Q: What surface does this minibinder cover? Its target is Daphnia late endosomal/lysosomal adaptor and MAPK and MTOR activator 5.

Target: MDKEVQKCVDELMTSAGVVGVLCADKRGMCLTSQGVANPDYSGSLTSLTQLAATIEPGKGDPVILFENHGSQCLIHQNAGMTLAVYKTNG

Starting binder: SLRITRHPITRDPELDVDYVRFDIELDPDSPDPYGLIIALLAGLDAEARRRRRTIRIRMTIYWRRRDRRR

Predicted starting complex, target first:
């Protein structure tokens, strides 16, 4: 949490199609949430990403993609932080 | 009602990743034991829920990240 994280989130929000961004720390606490991203789910997003990492532990860090007709949520965990980016094509 | 179809783990040789795909269908008035998934995407498809349409979500988990930035 700090100015570097918020700057990164602000840049993501300016990207084409991005309608929400959420970043959570290793404990699942929301560091920042913008747009359609709901901070109440920061713990659940973190837990889901951690659970996904256990399915194939020798293959590296998982990336999770949720899709619904032209809308997407990409979730990635790096260095203990969870990043969720919400995009729409329409 | 809620239905989940899990597809077998698959390898994409072009991207050098393995992935598992889940197709999730949620009727608008069913209790959601996977409320996390629906809440994550609620804003993305709130129109479908308001119109009483089935919400279809595909979840794909990829392993082995794309090449590090080079």
């Amino acid at each position: 949490m700090d100015k570097e994280v918020q700057k990164c989130v602000d840049e993501l929000m300016t990207s084409a199609g991005v309608v929400g961004v959420l970043c959570a720390d290793k404990r699942g606490m929301c560091l920042t949430s913008q747009g359609v991203a709901n901070p109440d789910y920061s713990g659940s997003l973190t837990s889901l990403t951690q659970l996904a990492a256990t399915i194939e532990p020798g293959k590296g860090d998982p990336v999770i993609l949720f899709e619904n007709h032209g809308s997407q949520c990409l979730i990635h965990q790096n260095a203990g932080m969870t990043l969720a980016v919400y995009k729409t094509n329409g | 009602s809620l239905r989940i179809t899990r597809h077998p783990i698959t390898r994409d040789p072009e991207l050098d990743v393995d992935y598992v795909r889940f197709d999730i269908e949620l009727d608008p008035d069913s209790p959601d034991p996977y409320g996390l998934i629906i809440a994550l995407l609620a804003g993305l498809d709130a129109e479908a829920r308001r119109r009483r349409r089935t919400i279809r979500i595909r979840m794909t988990i990829y392993w082995r990240r794309r090449d590090r930035r080079r």

A: It covers an exposed strand edge and the largely hydrophobic patch between that strand and a neighbouring helix. The binder's fourth strand pairs with the edge, and its helices lie alongside. All structures and outcomes here are computed predictions, plausible but not confirmed by measurement.

Q: What do the binder swaps D18W/T60M do, in the third and fourth strands?

A: Predicted affinity is about the same, so the start remains the running best. Binder position 18 trades a salt bridge with target K59 for packing against it. Position 60 holds target L65 through a backbone hydrogen bond, which methionine preserves.

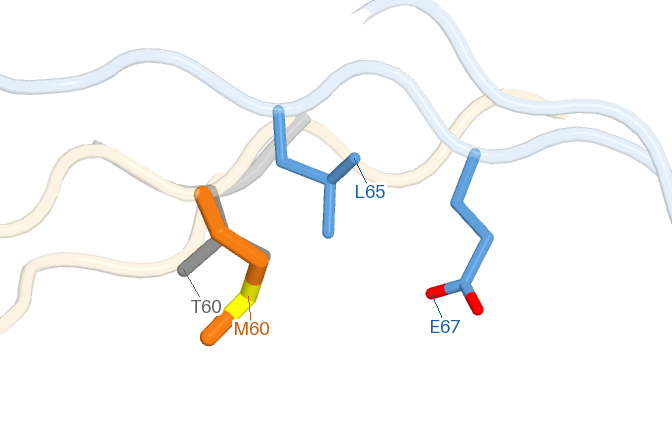
T60M beside target L65 and E67, with the old side chain gray, the new one orange and target residues blue. Here and below, any dashes link polar atoms that lie close in one sampled model; the text follows the consensus of the predictions, so the two can differ.

Q: And L36Q/W63E, in the first helix and fourth strand?

A: This variant is predicted to bind far worse, with no reliable placement on the target. Binder L36 normally rests on target S44 and L48, and binder W63 on target I55, E56, K59 and P62. Polar replacements probably sacrifice that packing, though their effects cannot be separated.

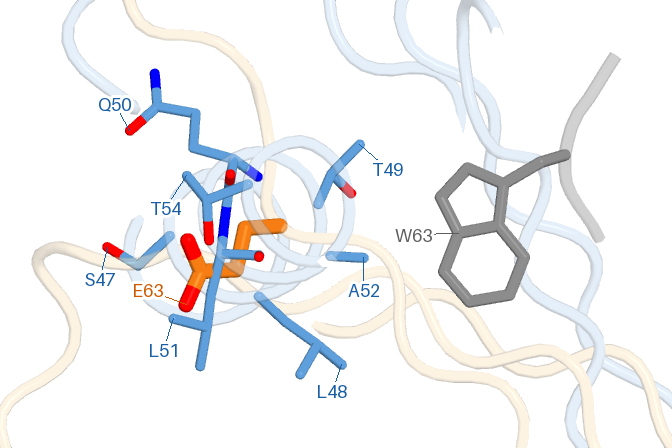
W63E overlaid on the earlier pose, with target residues including L48, L51 and A52.

Q: What about R58N/T60V/I61W/W63S, all in the fourth strand?

A: It underperforms in silico, and its pose is uncertain. Binder I61 fits against target A52 and I64, where tryptophan may be too bulky, while serine at binder position 63 gives up a broad aromatic surface.

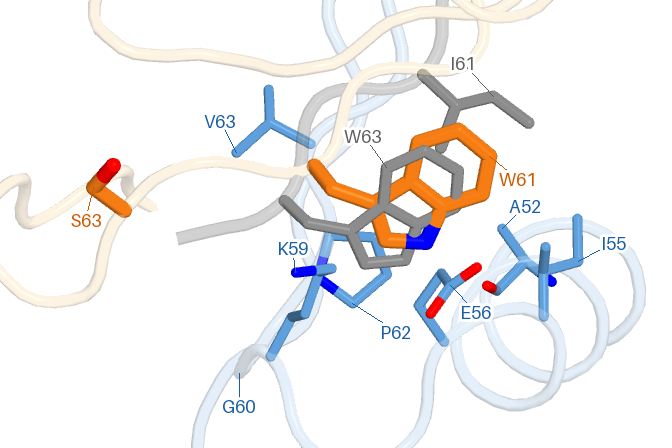
I61W/W63S overlaid on the earlier pose, near target A52, I55, E56 and P62.

Q: How does L41Q/T60I fare?

A: It is level with the running best and is not kept. In the binder's first helix, neither L41 nor Q41 makes lasting target contact. Binder I60 adds packing on target L65, and binder L36 reaches target F66, without evident benefit.

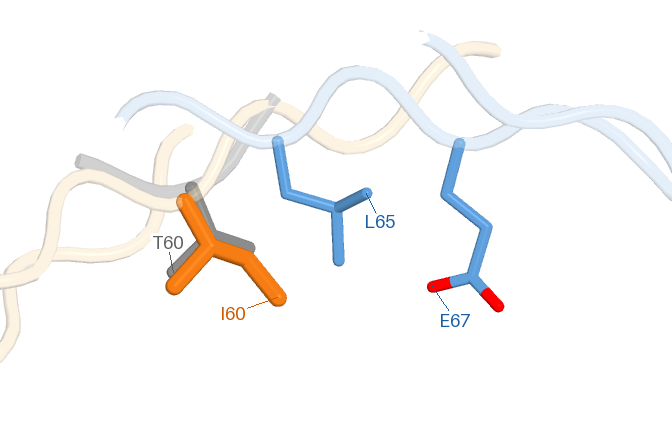
T60I beside target L65 and E67.

Q: What happens with I61S/Y62N, on the pairing strand?

A: The modelled interface deteriorates sharply, leaving no dependable pose. In the running best, these side chains cover target A52, I64, V63 and L65. Small polar residues could still pair through the backbone, so the loss suggests that hydrophobic cover matters too.

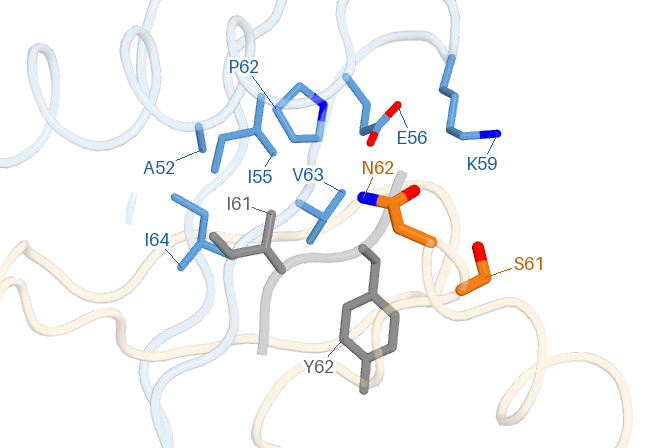
I61S/Y62N overlaid on the earlier pose, near target A52, V63 and I64.

Q: And M59R/R65Q?

A: Predicted affinity is far lower, and the binder's position is unresolved. Binder M59 lies against target I64 and F66, a greasy site that probably tolerates charge poorly. Binder R65 is a loop residue with no regular partner, making M59R the likelier cause.

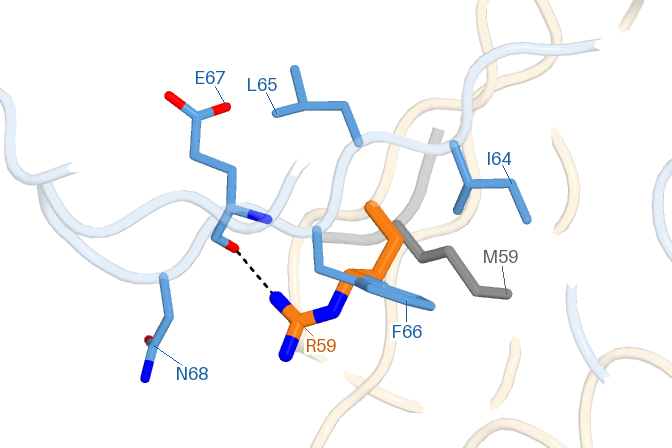
M59R with the target strand from I64 to N68.

Q: What comes of A39M/R56L/I57V/M59Y?

A: It is far inferior by the score and cannot be placed with confidence. The swaps affect binder A39, a helix residue resting on target Y41, and strand residues meeting target N68, F66 and I64. Tyrosine may crowd the methionine's site, but any of the swaps could contribute.

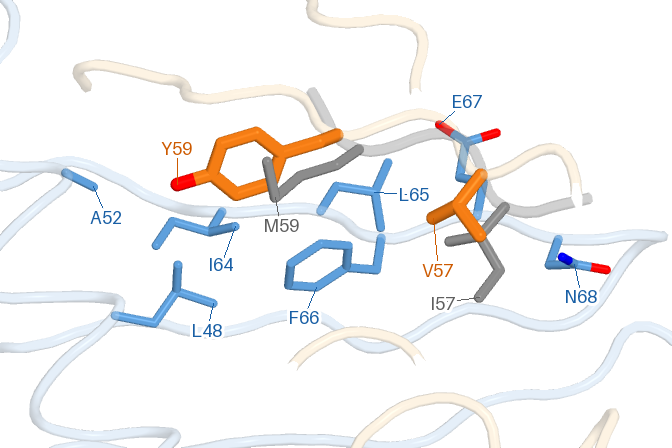
M59Y/I57V near target L48, I64 and F66.

Q: How about I37Q/I61P?

A: The variant is predicted to bind much worse, with no settled pose. Binder I37, in the first helix, only grazes target F66. Proline at binder position 61 lacks a backbone NH and suits strands poorly, so it may distort the pairing edge as well as the packing on target A52 and I64.

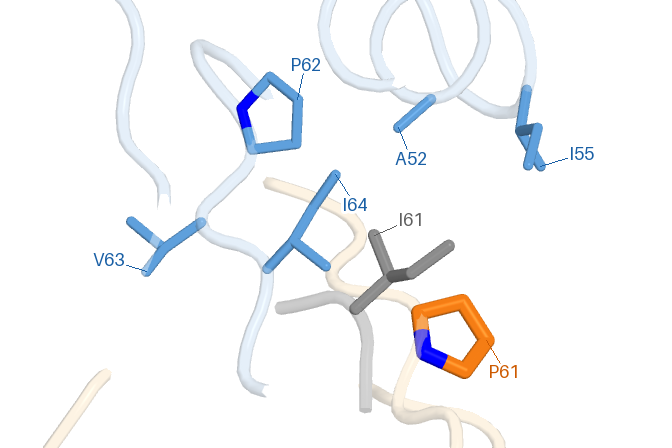
I61P overlaid on the earlier pose, near target A52, P62 and I64.

Q: What does L40A/L41I do in the first helix?

A: The modelled interface improves, and this becomes the running best. Binder position 40 loses its packing on target L45 and F66, while binder I41 just brushes target Y86. Those contacts do not explain the gain.

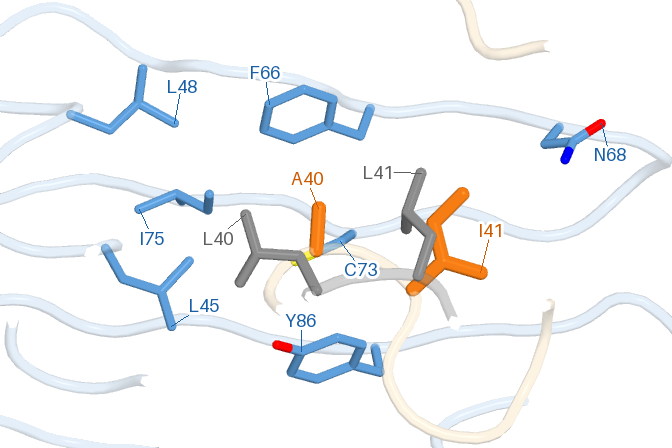
L40A/L41I near target L45, L48, F66 and Y86.

Q: And I37E/D45E, in the first and second helices?

A: Predicted affinity is much higher, so both swaps are carried forward. Neither position has a steady partner just beforehand. Now binder E37 lies against target Y41 and S44 and hydrogen-bonds to that serine, while binder E45 hydrogen-bonds to target N38. Glutamate's reach and carboxylate plausibly suit this polar rim. Farther away, binder W63 and R66 gain hydrogen bonds to the target backbone.

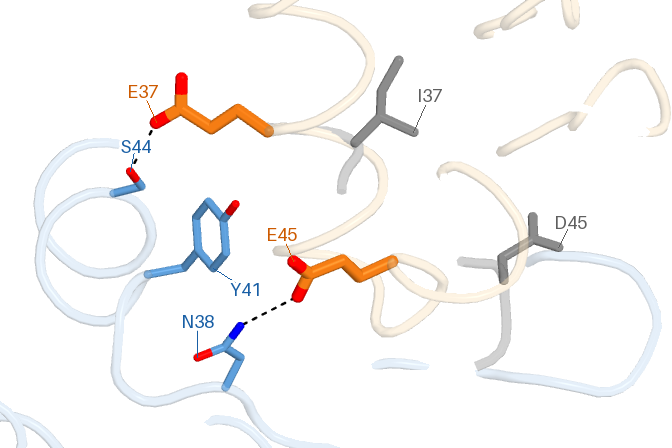
I37E/D45E near target N38, Y41 and S44, with the old binder overlaid on the new pose.

Q: What follows from E47D/M59F/R64P/R66A?

A: It underperforms heavily in silico. Binder F59 adds contact with target L48, and binder P64 with target V63, while binder position 47 stays off the interface. However, the loop swap R66A loses a hydrogen bond to the backbone of target K59, and binder W63 loses its bond to target A52. Those losses, or the ring's bulk, may outweigh the added packing.

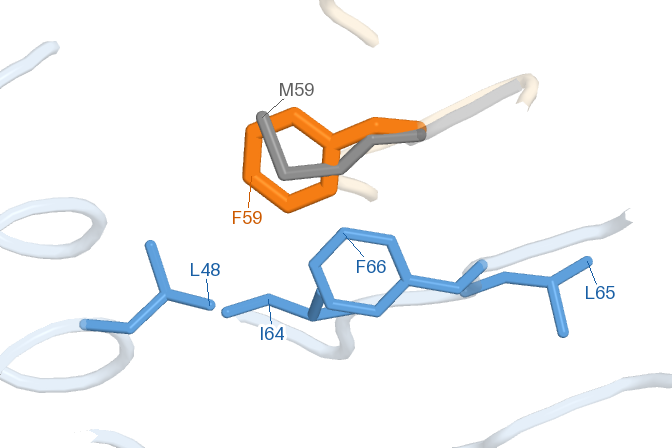
M59F among target L48, I64, L65 and F66.

Q: What about H7I/Y62F, in the first and fourth strands?

A: That pair is inferior by the score. Binder position 7 has no stable target contact either way. Binder F62 keeps the backbone bond to target V63 and adds packing on target L65, but binder W63 again loses its bond to target A52. The cause is unclear.

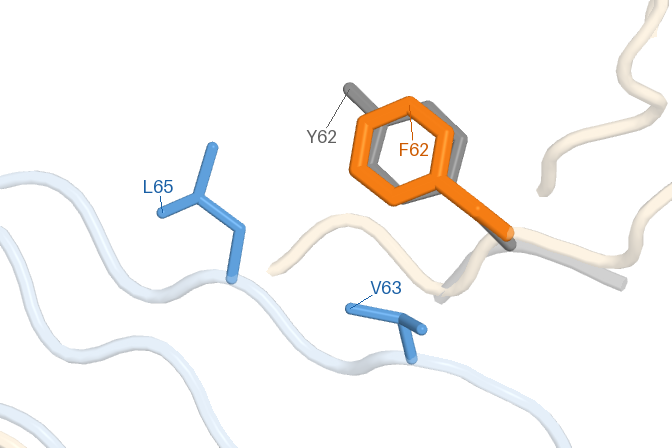
Y62F beside target V63 and L65.

Q: And G43A/I55P?

A: Predicted affinity is much lower, and no trustworthy pose emerges. Binder G43 and I55 only skim target Y86 and N68, respectively, so the damage may be to the binder's shape. Its loop may need glycine's flexibility, and proline may disrupt its fourth strand.

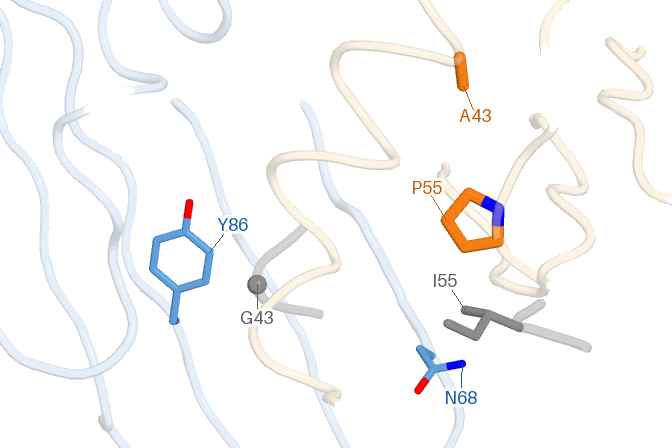
G43A/I55P overlaid on the earlier pose, near target N68 and Y86.

Q: How does L2M/I57L/I61L/R64P compare?

A: It outperforms the running best in silico and takes its place. Binder L61 keeps target A52 and I64 and also reaches target I55 and P62, suggesting that leucine's shape fits better. Binder L57 still meets target F66, and binder M2 and P64 have no lasting contacts. Elsewhere, binder R6 gains a salt bridge to target E56, and binder D18 no longer sits near that like charge. No single swap can take the credit.

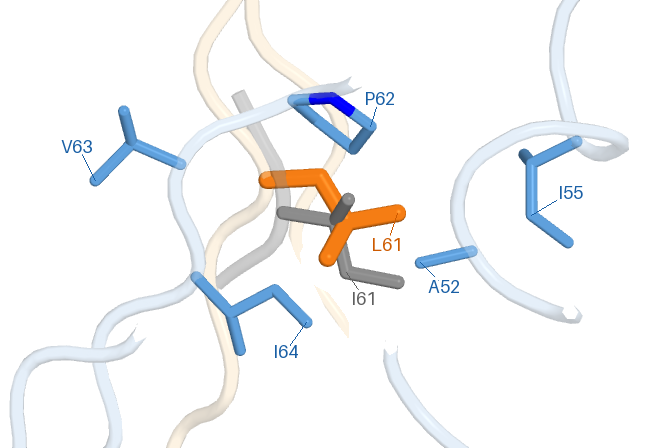
I61L among target A52, I55, P62 and I64.

Q: What is the effect of I38T/I41S/E45N/L61F?

A: The modelled interface deteriorates greatly, and the pose shifts. In the running best, binder I41 is now nestled against target S44, L45, L48 and F66, and serine gives up that packing. Binder N45 bonds to target N68 instead of N38, and binder E37 loses its bond to target S44. Binder F61 keeps leucine's partners, so the helix swaps seem the likelier problem.

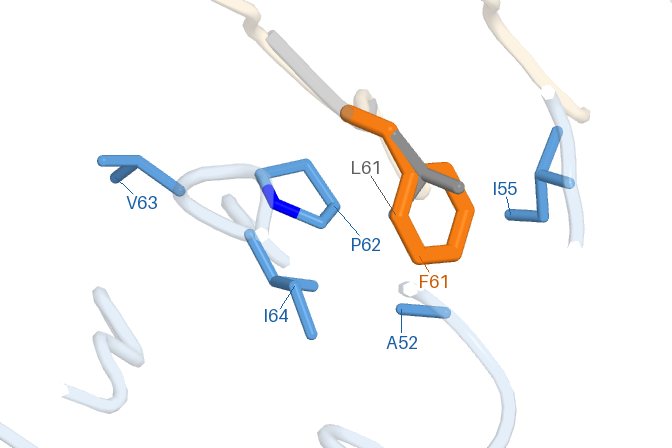
L61F among target A52, I55, P62 and I64.

Q: And L61I/Y62F?

A: This variant is predicted to bind worse. Binder I61 retains only target A52, and binder R6 loses its salt bridge, although binder F62 stays paired with target V63. That fits a preference for leucine, but Y62F appears in an earlier losing variant too and may share the blame.

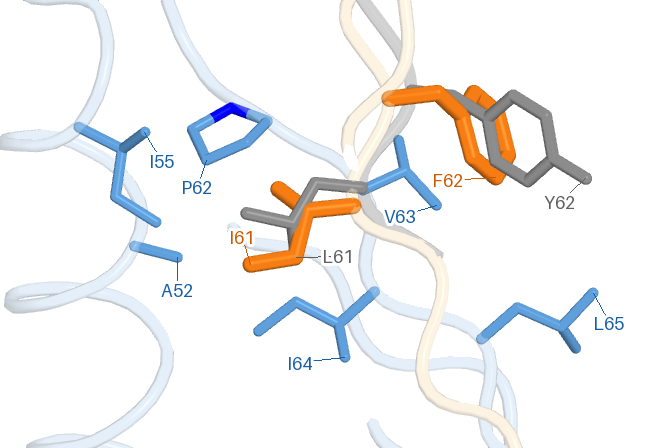
L61I/Y62F near target A52, I55, V63, I64 and L65.

Q: Which design is best overall?

A: The one combining L40A/L41I, I37E/D45E and L2M/I57L/I61L/R64P. It is far superior to the start by the score, and its interface is modelled with confidence.

Final binder: SMRITRHPITRDPELDVDYVRFDIELDPDSPDPYGLEIAAIAGLEAEARRRRRTIRLRMTLYWPRRDRRR

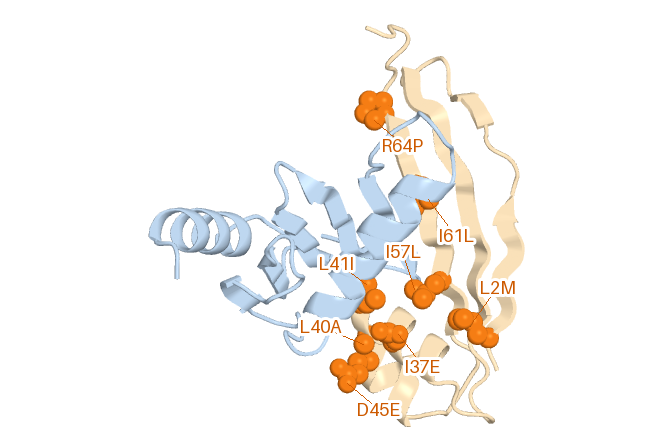
The final complex, with the target pale blue, the binder pale orange and side chains that differ from the start as orange spheres.

Q: So what does this target want from a binder?

A: The predictions favor a strand whose positions 58, 60 and 62 pair through the backbone with target E67, L65 and V63. Hydrophobic side chains alternate with them: binder L57 and M59 cover target F66, L61 fits between the target's helix and strand, and binder W63 lies over target E56, K59 and P62.

In the binder's helices, they favor a small residue at 40 together with isoleucine at 41, which covers target L45, L48 and F66. Glutamates at binder positions 37 and 45 reach the polar rim at target S44 and N38, while binder R6 and D18 offer opposite charges to target E56 and K59.

They disfavor polar replacements for the hydrophobic anchors, charge or aromatic rings at binder position 59, and proline at 55 or 61, though it is tolerated at 64, beyond the paired stretch. Because the swaps come in groups, each of these preferences is an inference.